# Mutating a minibinder against an organic solvent tolerance-like domain

The binder covered a run of beta strands on its target, a Campylobacterales organic solvent tolerance-like N-terminal domain-containing protein. This surface offered an exposed strand edge, a broad patch of aliphatic and aromatic side chains, and a polar rim.

Target sequence: MKLISFLLPLSMLVLSAEELKVISDNFQGDQQKGISVFTGNVKTTKGQDELNASKVTIYTDINKKPLKYVAEGDVSFYIVTELKEVYKGKSLIAVYYPNESEYHFYKKVDLIRVDDYRRVRGDKVIVNTIKGQATAESIKGEPVIMTFTLEEKKPKSPAK

Starting binder, 63 residues: NPRVEIVLTEEQIKAALEAFKKQRREYRKKNGEDDDDGDISDDELGIGVLLQLFYAAVQILFQ

Backbone model:
């Protein structure tokens, strides 16, 4: 395990406090129906991480626990992990099931791991990060395009 | 142009993420999956983290 962040002064950790900002044109929530909706130019940021959509809907169960998130309308994201892996993605719809850690991307899906040129394009991509499973499908007549780097060893990319 | 803007501090983010981890552990335990809770799962980074924090923002709006 690499604790590189602990090589920094503690004051830098405090000064690097990252806020989350959620911006949209409108918000509407109904706790009794378990539906909360951000609409219009929805943007959320935290540090270098960003997600954009025309609409984000949150569905909760009767106990107010989130079951499903739906982002739709020109969905895009840019994510930098603690291991400095960079992920970019686009789709018309993205669905997230937090209890299962499962992500569904629908329509004009284009997902890229920028640092090693892995790319998936298709009409439907499902990723489950707990099970370590991913599937991709394309529309009729078009192939699913997947690009891989031969990096079978050292999955934690200890080299930058 | 009027906008909705919600800002979560680092402390609010940490509290929300911890609550979401507990909810997932309870969900997995309820569904008969062993939670070998010695290992902290980091598989939930990235877009899932941002989406979960949308709900943390909603909770602030309803306080």
């Amino acid at each position: 395990m690499k604790l590189i962040s602990f090589l920094l002064p503690l004051s830098m950790l405090v000064l690097s406090a990252e806020e989350l900002k959620v911006i949209s044109d409108n918000f509407q929530g109904d706790q009794q129906k378990g539906i909360s909706v951000f609409t219009g130019n929805v943007k959320t940021t935290k540090g270098q991480d960003e997600l954009n959509a025309s609409k984000v809907t949150i569905y909760t169960d009767i106990n107010k626990k989130p079951l499903k998130y739906v982002a739709e309308g020109d969905v895009s994201f840019y994510i930098v992990t603690e291991l400095k892996e960079v992920y970019k993605g686009k789709s018309l719809i993205a669905v997230y099931y937090p209890n299962e850690s499962e992500y569904h991307f629908y329509k004009k899906v284009d997902l890229i791991r920028v640092d090693d040129y892995r790319r998936v394009r298709g009409d439907k991509v499902i990723v489950n990060t707990i099970k370590g499973q991913a599937t991709a499908e394309s529309i009729k007549g078009e192939p699913v395009i997947m690009t891989f780097t031969l990096e079978e060893k050292k999955p934690k990319s200890p080299a930058k | 142009n009027p906008r909705v803007e919600i800002v979560l501090t680092e402390e609010q983010i940490k509290a929300a993420l911890e609550a979401f981890k507990k909810q997932r552990r309870e969900y997995r335990k309820k569904n008969g999956e062993d939670d070998d809770d010695g290992d902290i799962s980091d598989d939930e980074l990235g877009i899932g983290v941002l989406l979960q924090l949308f709900y943390a923002a909603v909770q602030i709006l309803f306080q």

The binder laid a short strand along the target's Leu20 to Ser24, set its second helix on the hydrophobic patch, and reached the rim with its first helix and a loop. All structures and binding effects described here were computed, not measured. Each candidate was made from, and compared with, the best design so far, called the baseline.

## Y27W + L51F

Y27W + L51F gave a better predicted binder and became the baseline. In the first helix, Trp27 still lay against target Asn99 and Glu100, though without tyrosine's hydrogen bond to Glu100. In the second, Phe51 kept leucine's contacts with target Leu51, Tyr69 and Tyr96 and added Ala71. The ring may have filled this aromatic pocket more fully, but neither mutation was tested alone.

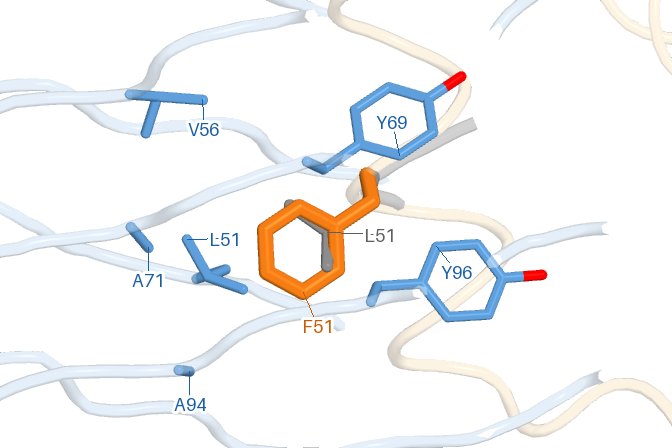
L51F beside target Leu51, Tyr69, Ala71 and Tyr96, with the old side chain gray, the new one orange and target residues blue. Dashes in these pictures mark polar contacts in a single prediction; the text goes by what most predictions agree on, which may be fewer bonds.

## Y55F + F62M

With Y55F + F62M, predicted binding improved, and both were carried forward. Phe55 stayed against target Thr60, Pro66 and Tyr69 while giving up a hydrogen bond to the Lys64 backbone, so the hydroxyl appeared dispensable. Flexible Met62 met the same target residues as phenylalanine had: Phe27, Gly29 and Gln31. These contacts did not readily explain the gain.

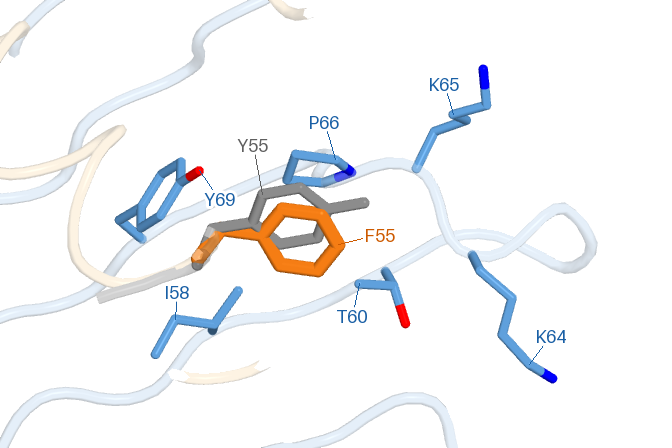
Y55F with target Thr60, Lys64, Pro66 and Tyr69.

## E10Y + D43Y

E10Y + D43Y was predicted to be damaging and was dropped. Binder position 10 only grazed the target with either side chain. In the loop, Asp43 had brushed target Ser101 and Thr129, whereas Tyr43 found no lasting partner. Binder Arg24 also lost its hydrogen bond to the target's Pro98 backbone.

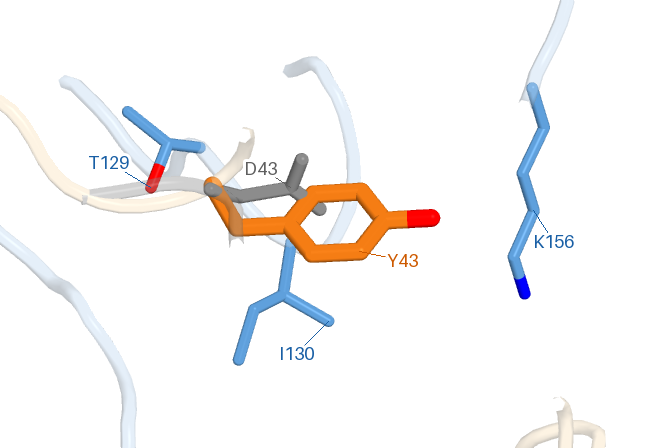
D43Y near target Thr129, Ile130 and Lys156.

## L50F + L53A

L50F + L53A left predicted binding essentially unchanged, so the baseline stayed. Phe50 kept leucine's contacts around target Thr44 and Leu51 and extended to Thr45, Lys46 and Ile79. Ala53, though small, still touched target Leu20. Wider contact had brought no net benefit.

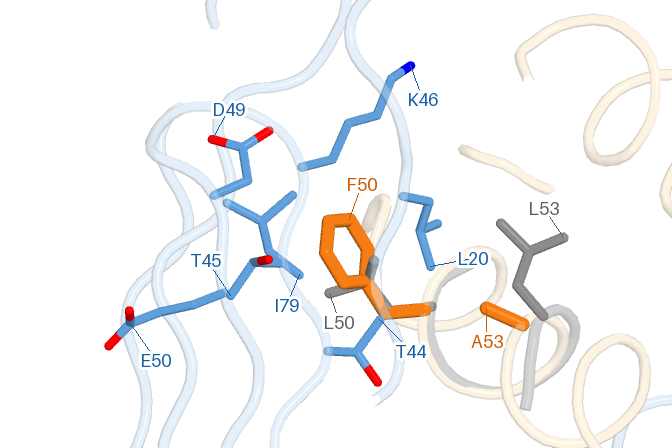
L50F + L53A with target Leu20, Thr44, Lys46 and Ile79.

## Q52Y + A57E

Q52Y + A57E produced a far poorer predicted binder, with no reliable placement on the target, and was discarded. Binder Gln52 had hydrogen-bonded to target Tyr96, and Ala57 had sat against target Val22. A bulky ring could have disrupted the former, and a carboxylate would be costly to bury beside valine.

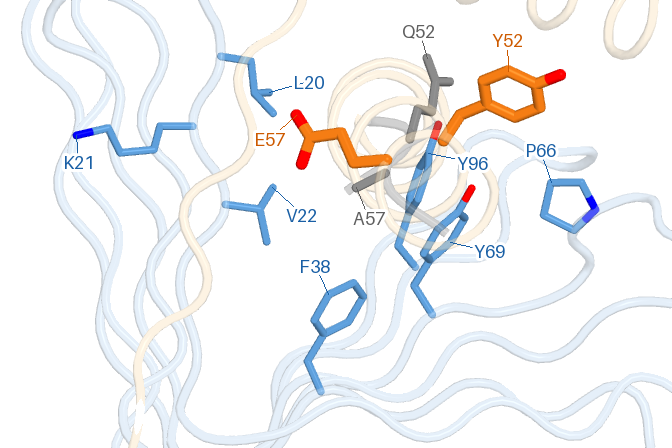
Q52Y + A57E laid onto the baseline's pose, near target Val22, Tyr69 and Tyr96.

## F51L + L61D

After F51L + L61D, predicted binding fell sharply, the pose became uncertain, and the pair was rejected. Binder position 51 merely returned to its starting leucine, so suspicion fell more on Asp61. It put a charge where leucine had rested on target Phe27 and Phe38.

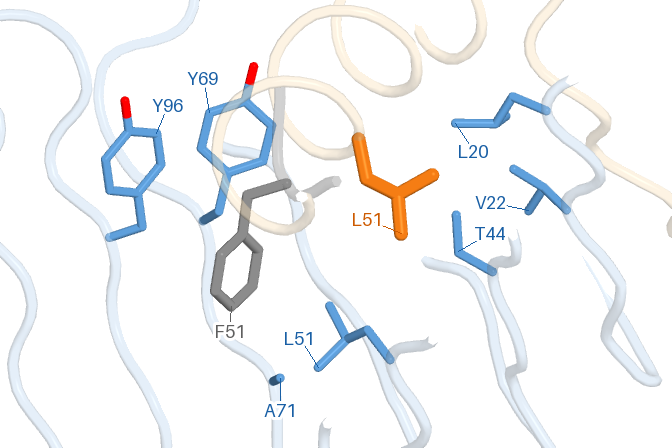
F51L laid onto the baseline's pose, among target Leu51, Tyr69, Ala71 and Tyr96.

## F51Y + L53P

F51Y + L53P was predicted to be severely damaging and was not kept. No dependable pose emerged. Tyr51 added a hydroxyl to the ring that had nestled by target Leu51 and Ala71. Pro53 replaced a contact with target Leu20 and, lacking a backbone NH, may have distorted the second helix.

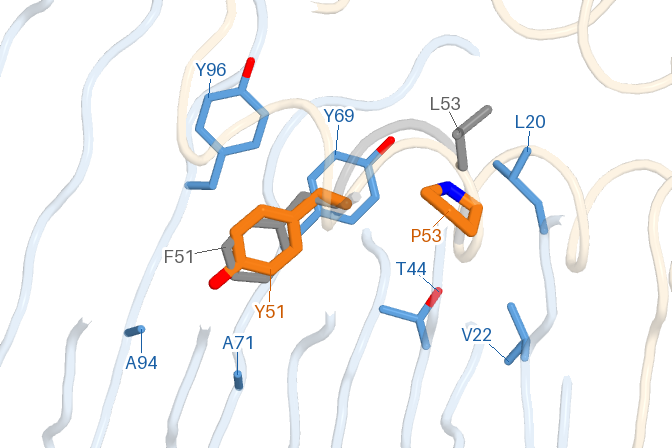
F51Y + L53P with target Leu20, Tyr69, Ala71 and Tyr96.

## I6R + G48S

I6R + G48S greatly reduced predicted binding, left the pose unresolved and was set aside. Binder Ile6 had paired backbones with target Val22; arginine brought charge and less preference for strands. Gly48 had lain just within reach of target Tyr96 and Tyr103, where even serine might have been crowded.

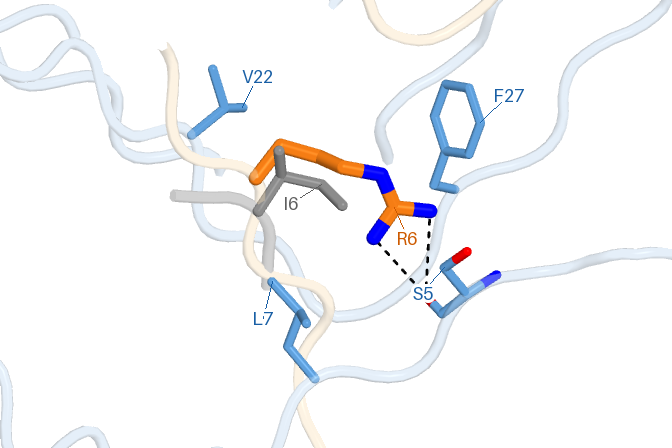
I6R near target Val22 and Phe27.

## V4S + L45H

V4S + L45H made a much poorer predicted binder, and the baseline stood. Ser4 preserved the backbone pairing with target Ser24 but lost valine's packing on Asn26 and Phe27. In the loop, Leu45 had lain against target Tyr103 and Thr129, with a backbone hydrogen bond to Tyr103. His45 engaged target Glu82 instead, apparently without making up for these losses.

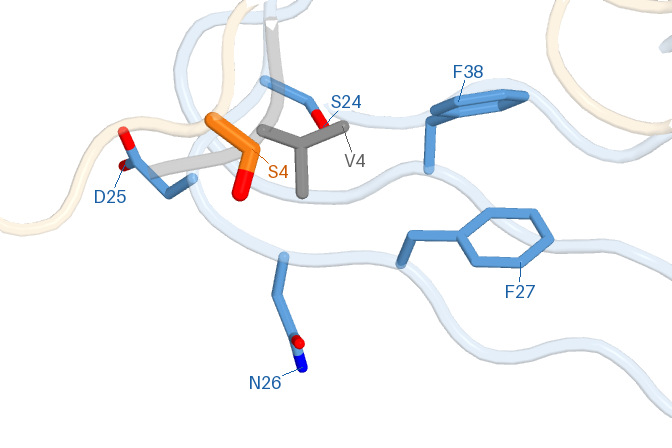
V4S with target Ser24, Asn26 and Phe27.

## I6Y + R28I

For I6Y + R28I, predicted binding was drastically reduced, with no trustworthy pose, and neither was retained. Tyrosine, like arginine earlier, may have been too large for binder position 6 beside target Val22. However, the pair also removed binder Arg28, which had leaned on target Ile130, so the cause remained open.

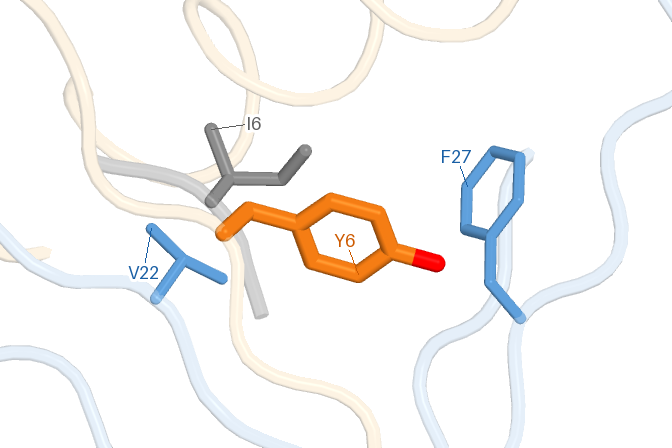
I6Y beside target Val22 and Phe27.

## R3K + D43Q

R3K + D43Q was predicted to be advantageous and formed the next baseline. Lys3 gave up arginine's contact with target Ile23 and only skimmed Ser24 and Asp25. Gln43 settled against target Thr129, with backbone hydrogen bonds to it and Ser101. Unlike tyrosine, this neutral, flexible side chain seemed to help seat the loop, although Lys3 may have contributed.

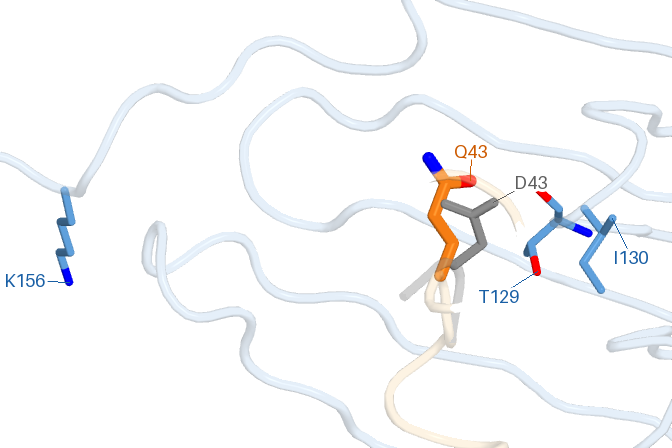
D43Q near target Thr129, Ile130 and Lys156.

## L8A + L45F

L8A + L45F reduced predicted binding heavily and was abandoned. Ala8 kept the backbone pairing with target Leu20 but no longer packed against it. Phe45 lost leucine's hold on target Tyr103 and Thr129, suggesting, as histidine had, that a ring fitted poorly there. Binder Arg24 also lost its hydrogen bonds to target Tyr96 and Pro98.

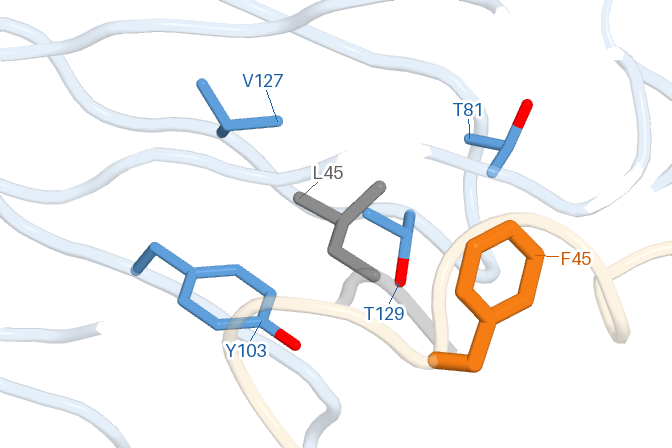
L45F with target Tyr103, Val127 and Thr129.

## R24H + L53F

R24H + L53F yielded a markedly poorer predicted binder and went no further. Binder Arg24 had hydrogen-bonded to target Tyr96 and the Pro98 backbone. The shorter histidine bonded to the Asn99 backbone instead. Phe53 touched target Lys46 as well as Leu20, while the binder's strand lost some packing, so either mutation could have been responsible.

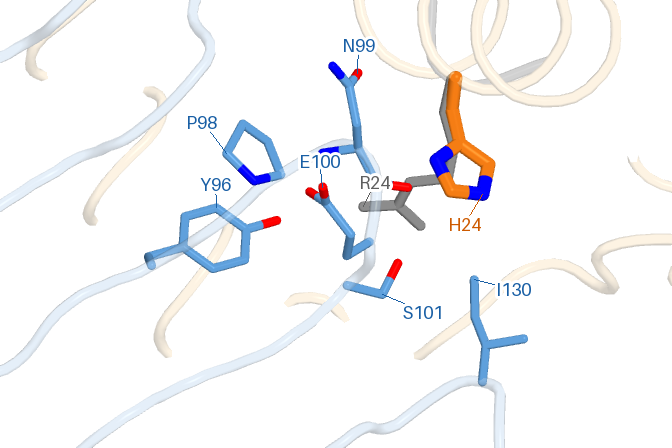
R24H with target Tyr96, Pro98, Asn99 and Ile130.

## D34S + F54M

D34S + F54M improved predicted binding, and the baseline took on both. Binder loop position 34 had no persistent target contact before or after. Met54 kept target Val22, Phe38, Thr44 and Val56 but let go of Val42 and Ile58, which binder Phe55 now touched. A pliable side chain may have eased packing, though the contacts did not settle this.

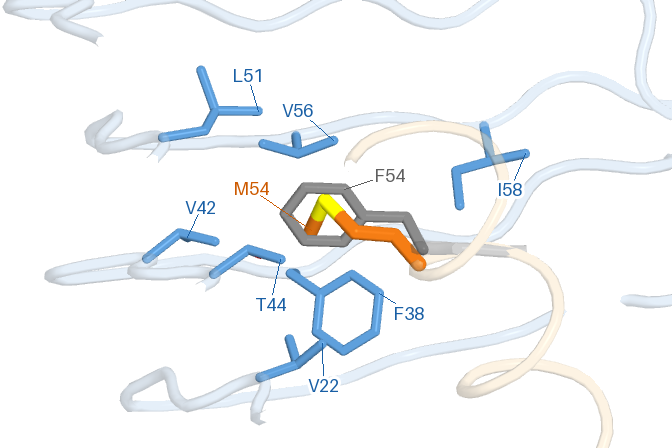
F54M among target Val22, Phe38, Val42, Thr44, Val56 and Ile58.

## Q23R + D36S

Q23R + D36S was predicted to be tolerated, without displacing the baseline. Arg23 lay along target Lys65 and Pro66 but lacked glutamine's hydrogen bonds to Asn99 and the Pro66 backbone. Binder position 36 stayed clear of the target. Binder Gln52 switched its hydrogen bond from target Tyr96 to Tyr69.

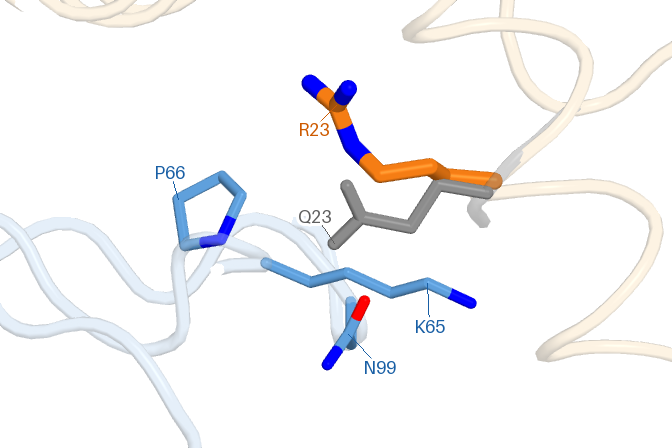
Q23R with target Lys65, Pro66 and Asn99.

## Q23R + L45T

With Q23R + L45T, predicted binding was about the same, and the baseline was kept. Arg23 again lacked glutamine's hydrogen bonds, touching only target Lys65. Thr45 lost target Thr129 but, unlike histidine or phenylalanine, still packed against and hydrogen-bonded to Tyr103, which may explain why it was accommodated.

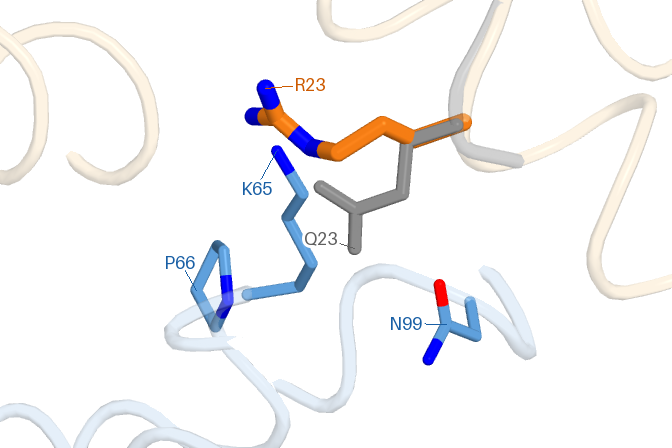
Q23R beside target Lys65, Pro66 and Asn99.

## The final design

The best design carried R3K + Y27W + D34S + D43Q + L51F + F54M + Y55F + F62M. It was a far better predicted binder than the start, with a confidently modelled interface.

Final binder: NPKVEIVLTEEQIKAALEAFKKQRREWRKKNGESDDDGDISDQELGIGVLFQLMFAAVQILMQ

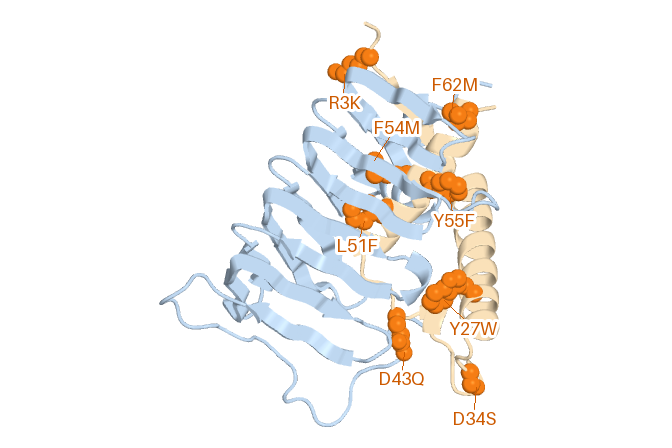
The final complex, with the target pale blue, the binder pale orange and side chains that differ from the start as orange spheres.

## What this target wants from a binder

The predictions favored a strand pairing with target Ser24, Val22 and Leu20 through binder Val4, Ile6 and Leu8. Backbone pairing alone seemed insufficient without these branched hydrophobic side chains.

They also favored a nonpolar face on the second helix: Ile47 and Leu50 near target Leu51, Phe51 and Phe55 by target Tyr69, Met54 by target Val22 and Phe38, and Val58, Leu61 and Met62 over target Phe27. At the rim, they favored binder Arg24 and Gln52 hydrogen-bonding near target Tyr96, Trp27 against target Asn99 and Glu100, Gln43 by target Thr129, and leucine or threonine at position 45 against target Tyr103.

Candidates fared worse in the predictions with charges at binder positions 6, 57 or 61, proline in the second helix, or rings at positions 6, 24, 43, 45 or 52. Because mutations came in pairs, each of these preferences remained an inference.